The target is a DUF4304 domain-containing protein from Gimesia, possibly a single domain of it: MNQVLKELVIPKLRGIGFRGSMPHFRRLRDEQTDLLTFQFSTSGGKFVVEVAFASAGPFETSWGKIIERKKLTAHDLNNRLRLGPKVDGENDFWFIYEGANARPMHELAELLNTHIQTEAETYWNREN

The starting design is a 94-residue minibinder: QRPRRLELVKALLTPRGRSDVEVAARFRLPDGDEIDVSLRQLDPDEVTVYVPNLPRREARRALRELRRHRGELAAAFIEVSGRDIPASKIRFQN

Predicted complex (target, then binder):
Amino acid sequence: MNQVLKELVIPKLRGIGFRGSMPHFRRLRDEQTDLLTFQFSTSGGKFVVEVAFASAGPFETSWGKIIERKKLTAHDLNNRLRLGPKVDGENDFWFIYEGANARPMHELAELLNTHIQTEAETYWNREN
Amino acid sequence: QRPRRLELVKALLTPRGRSDVEVAARFRLPDGDEIDVSLRQLDPDEVTVYVPNLPRREARRALRELRRHRGELAAAFIEVSGRDIPASKIRFQN
């Protein structure tokens, strides 16, 4: 799955201004840092993708730690959006590539690219 | 060789979905250092521990120490979230 993401997803992320390497990507805008992070199941065969954003300056965690925008990840932010179709109205979607309910890896990459271009961009461009 | 206890300093519970719950916790390690960790239940059957705020090398070192404390990590997750999880279901992600 990592090779398929590297070939079919990461280049498109870079094409819209993201930098970084698996699992954490950043798009540095004038007033805002956009974030995308992959999280693979420790049991393998599936992953989730989460997006967040923060103001362009250094980020202060709720416990007072300061993180430079170039080191910030979606996991550093409590307010995050998990990408994918809703599961019974909830943000519980898994991208499953091995085992029960697995989908072809290229179809998962296409689905993810669609949600990045729609759901994630809407989220990153929300006001406040 | 018997490691000293991991001390829970503070925690924050965040429900993220029906099957997705995260405990953001600060622990004091046996050597006195404090570390921020995430304990996240993405699957009902396991809790994944990761260290969001450290460089890769430091995060790996911290996770190596945290692996010695599965019982204390499970106890902290149960106390904060109210969700029962055995120590054997604590997993670690680099």

The binder's strands and loops meet a mixed surface on the target: the aromatic rings of Trp63 and Trp94, polar Gln39, Thr42, His75 and Asn78, and charged Lys46, Glu50, Arg80 and Arg82. Every structure here, and every gain, loss or tie, is estimated by computation rather than measured. Each variant mutates the running best and is compared with it.

Binder Ala24, in strand 2, only grazes target Trp63. What does A24K do?

Result: Predicted affinity is higher, and A24K is kept. The lysine hydrogen-bonds to target Asn78. That new reach apparently outweighs both its nearness to positive target Arg80 and binder Arg18's lost bonds to target Asp88 and Asp92.

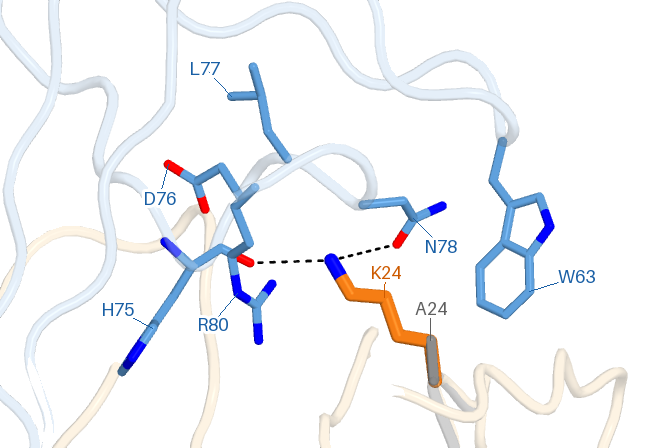
A24K near target Asn78 and Arg80, with the old side chain gray, the new one orange and target residues blue. Each close-up shows one of several predicted models, with close polar atoms joined by dashes; the description keeps to bonds found in a majority of the models.

Binder Arg16 hydrogen-bonds to target Asn78's backbone, binder Arg40 bonds to target Gln39 and Glu50, and binder Glu46 to target Thr42 and Ser43. What follows from R16Q, R40D and E46D together?

Result: Predicted affinity is far lower, and no reliable complex emerges. An aspartate facing target Glu50 could repel it, but no mutation can be singled out.

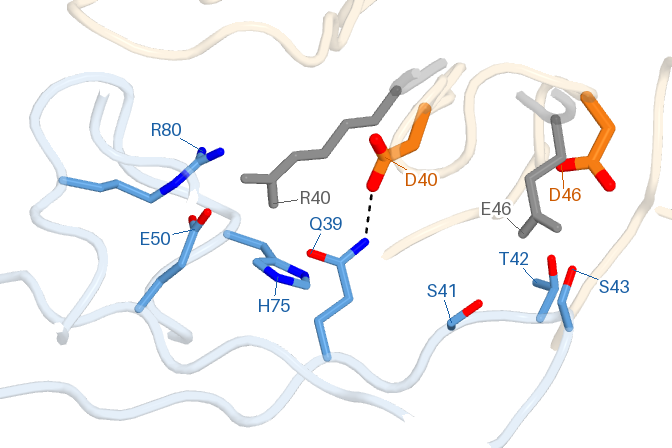
R40D and E46D near target Gln39, Thr42, Ser43 and Glu50.

Binder Lys10 rests on target Trp63, binder Lys24 bonds to target Asn78, and binder Leu42 lies against target Gln39, Val48 and Trp94. How do K10W, K24M and L42W fare?

Result: The binder can no longer be placed with confidence, and predicted affinity is much lower. Two tryptophans may crowd the interface, while methionine cannot supply lysine's hydrogen bond.

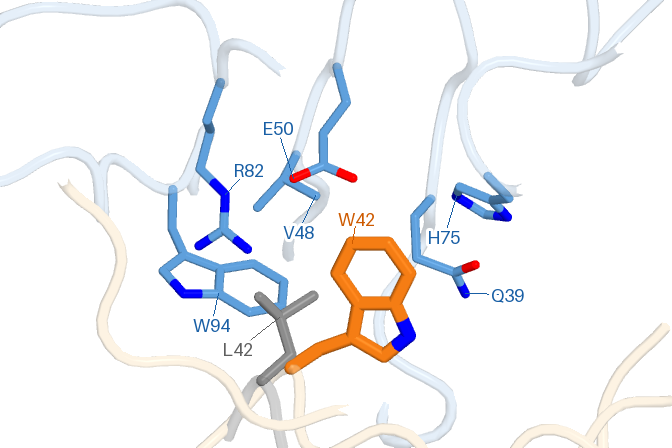
L42W near target Gln39, Val48 and Trp94.

Binder Ala11 and Leu12, in strand 1, brush target Trp63, while binder Glu22 forms a salt bridge with target Arg80. What about A11Y, L12Y and E22Y?

Result: This variant has far lower predicted affinity and no dependable binding mode. Added bulk, the removal of an acidic partner for target Arg80, or both could be responsible.

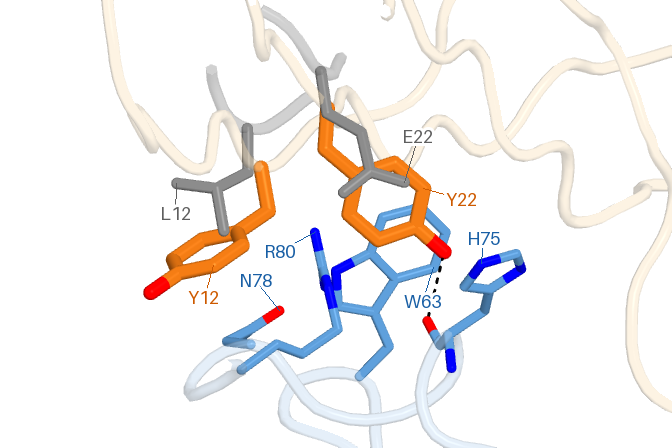
L12Y and E22Y near target Trp63, Asn78 and Arg80.

Binder Asp43, in a loop, pairs with target Lys46. What happens when D43E lengthens it?

Result: Predicted affinity is about the same, so aspartate stays. Glutamate keeps the salt bridge and reaches target Ser41 and Trp94, but binder Leu42 and Glu46 each lose a contact, perhaps cancelling the gains.

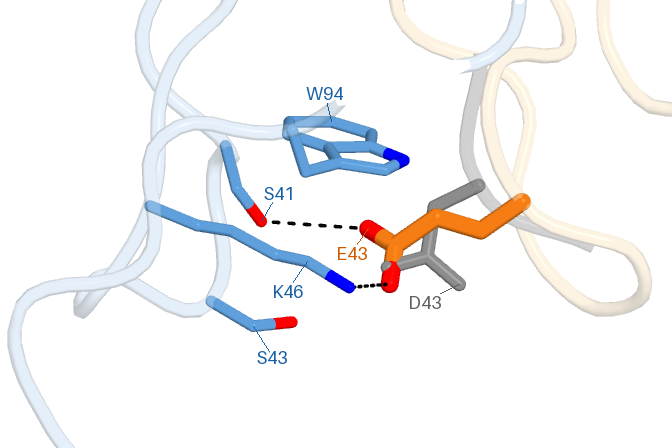
D43E near target Ser41, Lys46 and Trp94.

Binder Ala11 skims target Trp63, binder Asp20 pairs with target Arg82 near acidic Glu50, and binder Arg91 leans on target Thr42. What comes of A11G, D20H and R91M?

Result: Predicted affinity ends up far lower, with the binder's placement uncertain. Histidine gives up the negative charge and glycine may loosen the strand, though their effects cannot be separated.

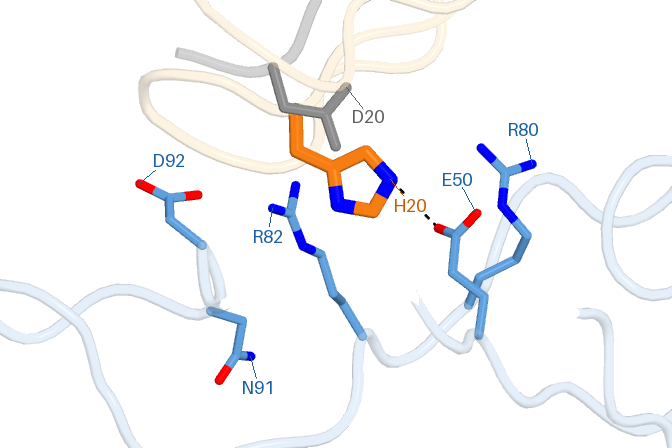
D20H near target Glu50, Arg80 and Arg82.

Binder Arg26, in strand 2, lies against target Trp63 and hydrogen-bonds to its backbone. What does R26L change?

Result: Predicted affinity is higher, and R26L joins the running best. Leucine keeps the packing without the hydrogen bond, and binder Leu12 now settles against the same tryptophan. A compact nonpolar side chain probably suits this ring better than a long charged one.

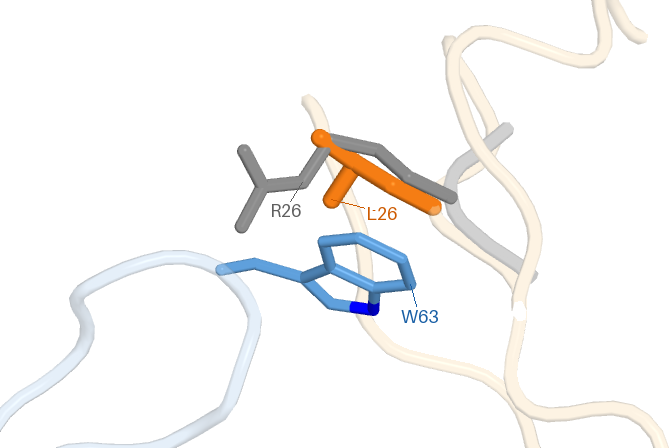
R26L beside target Trp63.

Binder Arg40, in strand 3, hydrogen-bonds to target Gln39 and pairs with Glu50, close to the target's Arg80 and Arg82. How does R40K compare?

Result: Lysine gives lower predicted affinity and is dropped. It retains both bonds and adds one to target His75, so the contacts do not explain the loss. Arginine's broad, flat tip may simply fit better.

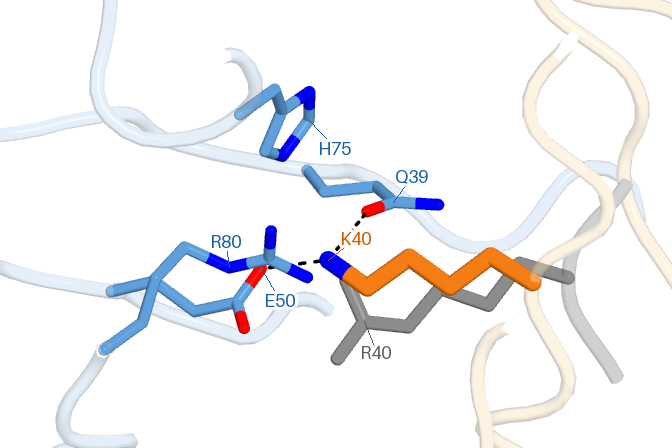
R40K near target Gln39, Glu50, His75 and Arg80.

Binder Asp43 still holds its salt bridge to target Lys46. What is the effect of D43A?

Result: Predicted affinity is lower, and aspartate remains. Alanine makes no lasting contact with the target. Since glutamate is tolerated, negative charge seems to matter here more than length.

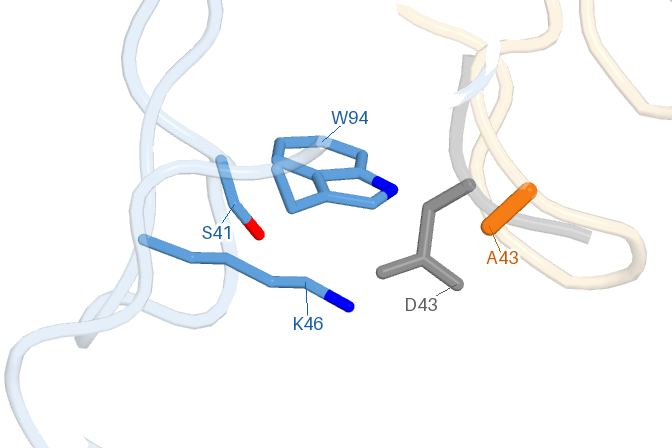
D43A near target Ser41, Lys46 and Trp94.

Binder Arg16, in strand 1, hydrogen-bonds to target Asn78's backbone and rests against target Asn78 and Arg80. What does R16K bring?

Result: Predicted affinity is essentially unchanged, and arginine stays. Lysine preserves the hydrogen bond but not the packing, suggesting that the packing adds little.

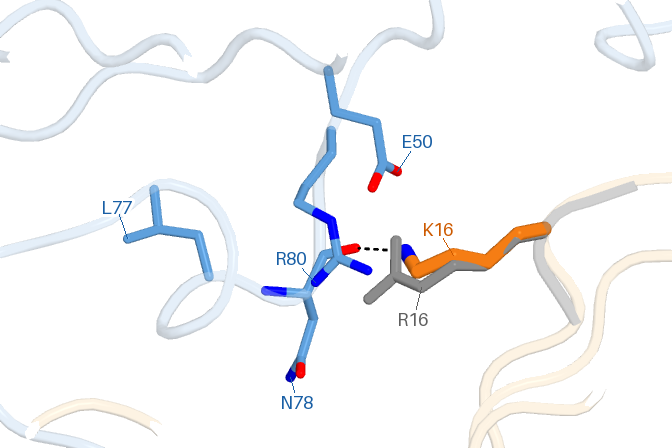
R16K near target Asn78 and Arg80.

In strand 1, binder Leu12 sits against target Trp63, and binder Gly17 hardly meets target Glu90 and Asp92. How do L12E and G17S perform?

Result: The pair gives higher predicted affinity, and both are carried forward. The glutamate still lies on target Trp63 while hydrogen-bonding to Ser62 and Asn78; the serine rests on target Glu90 and bonds to Asp92. Binder Lys24 and Asp36 also gain polar contacts. This wider network plausibly helps, but neither mutation can claim sole credit.

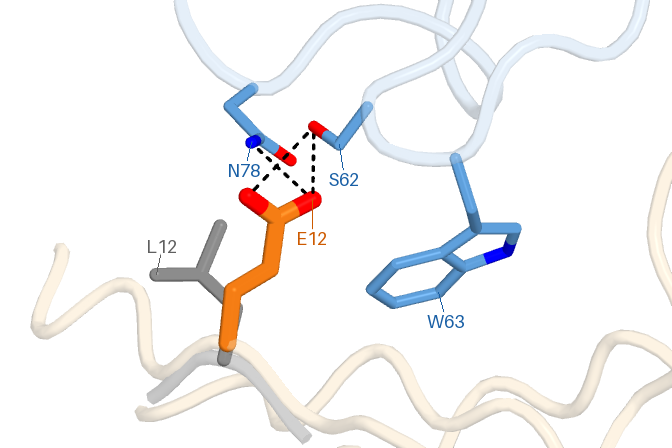
L12E near target Ser62, Trp63 and Asn78.

Binder Leu26 lies against target Trp63. With its neighbors now changed, what does the reversal L26R do?

Result: Predicted affinity is lower, so leucine stays. Arginine also contacts the tryptophan, but binder Glu12 loses its bonds to target Ser62 and Asn78. Both comparisons favor leucine, possibly because it lets position 12 sit well.

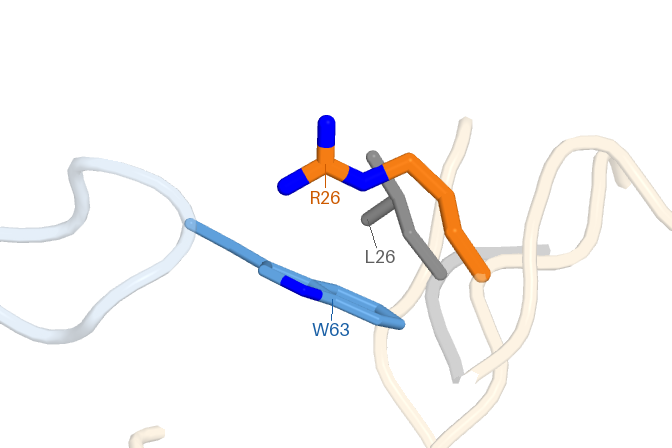
L26R beside target Trp63.

Binder Lys24 now touches target Trp63 and hydrogen-bonds to target Asn78 and the backbones of His75 and Asp76, with target Arg80 nearby. What happens with the charge reversal K24E?

Result: Predicted affinity is far lower, and the variant is discarded. Glutamate merely grazes target Trp63, and binder Glu12 again loses its hydrogen bonds. An acid might seem to suit target Arg80, but it cannot donate hydrogen bonds to backbone carbonyls, which is probably lysine's main job.

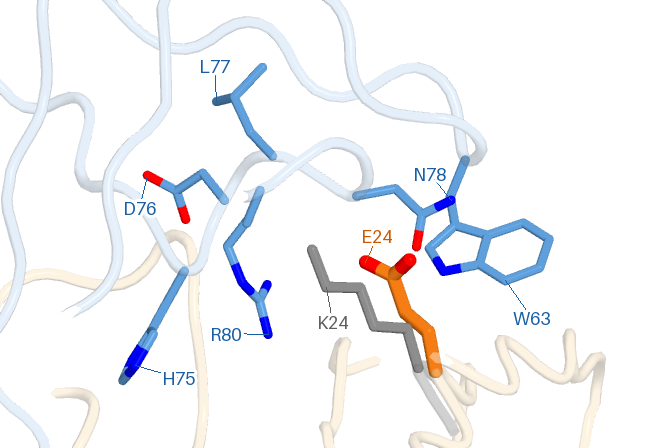
K24E near target His75, Asp76, Asn78 and Arg80.

Binder Glu34, in strand 3, has no persistent contact with the target. What does E34A do?

Result: Predicted affinity stays level, and the mutation is not kept. Alanine makes no steady contact either, so this side chain seems to contribute little.

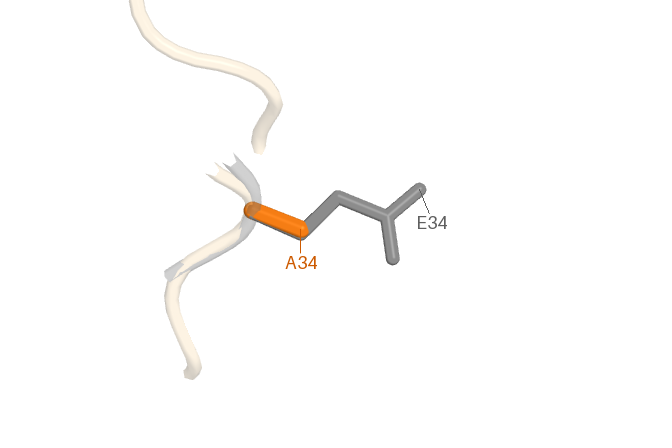
E34A, with no target residue close enough to be drawn.

Binder Lys10 rests on target Trp63, binder Ser19 brushes target Asp92, and binder Pro52 brushes target Asp76. What comes of K10A, S19R and P52H?

Result: Predicted affinity is higher, and all three enter the running best. Alanine still touches target Trp63, arginine forms a salt bridge with target Asp88, and histidine lies against target His75. Binder Tyr50 and Gln93 also engage target Gln39. The new charge pair and ring contact are plausible contributors, though neither is tested alone.

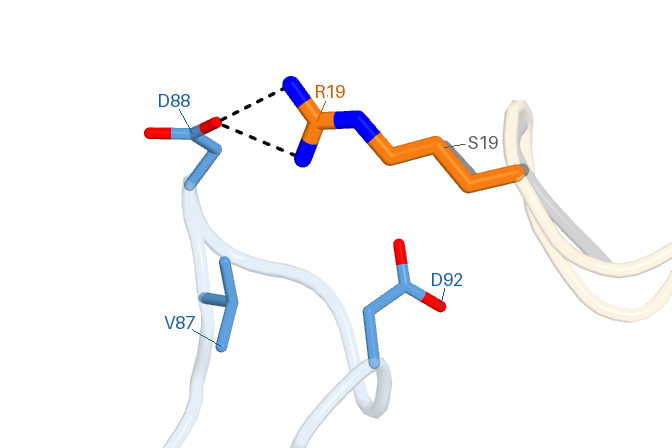
S19R near target Val87, Asp88 and Asp92.

Binder Glu22 pairs with target Arg80, binder Lys24 bonds to the backbone of target His75 and Asp76, and binder Arg40 to target Gln39 and Glu50. How do E22K, K24Q and R40S fare?

Result: Together they give much lower predicted affinity. The new lysine pairs with target Glu50 but crowds positive Arg80. Glutamine keeps only the bond to target His75, and serine only that to target Gln39. Several weakened anchors likely share the cost.

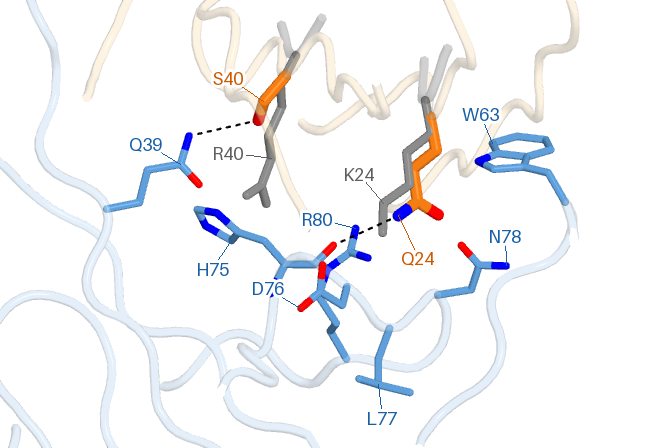
K24Q and R40S near target Gln39, His75, Asp76 and Arg80.

Binder Glu12 bonds to target Ser62 and Asn78, binder Glu22 pairs with target Arg80, and binder Arg91 bonds to target Thr42's backbone. What follows from E12A, E22L and R91Y?

Result: Predicted affinity is far lower. Alanine and leucine scarcely reach the target, and tyrosine rests on target Thr42 without the hydrogen bond. Binder Arg16 gains a salt bridge with target Glu50, apparently too little to offset the lost polar contacts.

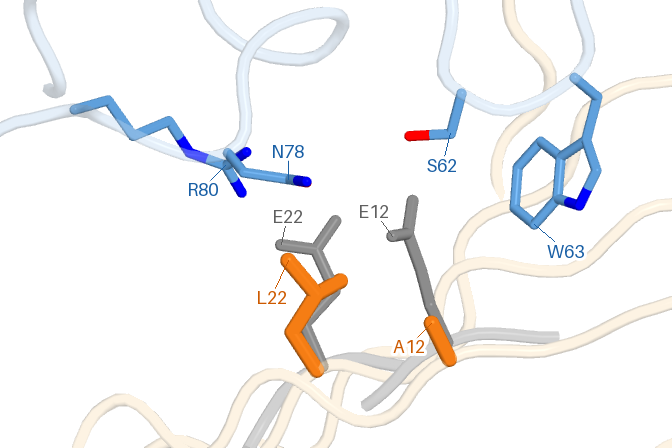
E12A and E22L near target Ser62, Trp63, Asn78 and Arg80.

The overall best carries K10A, L12E, G17S, S19R, A24K, R26L and P52H. Its predicted affinity is far higher than the starting design's, and its interface is modelled with confidence.

Its sequence is: QRPRRLELVAAELTPRSRRDVEVKALFRLPDGDEIDVSLRQLDPDEVTVYVHNLPRREARRALRELRRHRGELAAAFIEVSGRDIPASKIRFQN

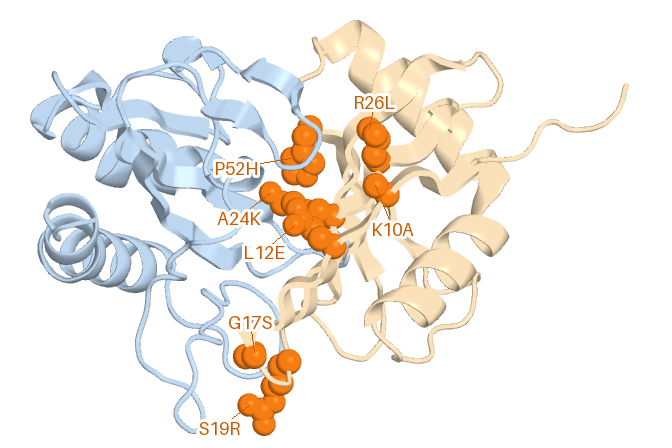
The final complex, with the target pale blue, the binder pale orange and side chains that differ from the start as orange spheres.

What, then, does this target want from a binder? The predictions most clearly favor lysine at binder position 24 to hydrogen-bond around target His75, Asp76 and Asn78, leucine at 26 against target Trp63, arginine at 40 facing target Gln39 and Glu50, and either acid at 43 for target Lys46. Position 16 accepts arginine or lysine, and 34 appears indifferent.

Grouped mutations give less certain support for binder Glu12 beside target Ser62 and Asn78, binder Ser17 and Arg19 at the target's acidic Asp88–Asp92 loop, binder His52 against target His75, and acids at binder positions 20 and 22 facing target Arg82 and Arg80.

The predictions disfavor an acid at 24, arginine at 26, lysine at 40 and alanine at 43. They also counsel against adding several bulky aromatics or removing several polar anchors at once.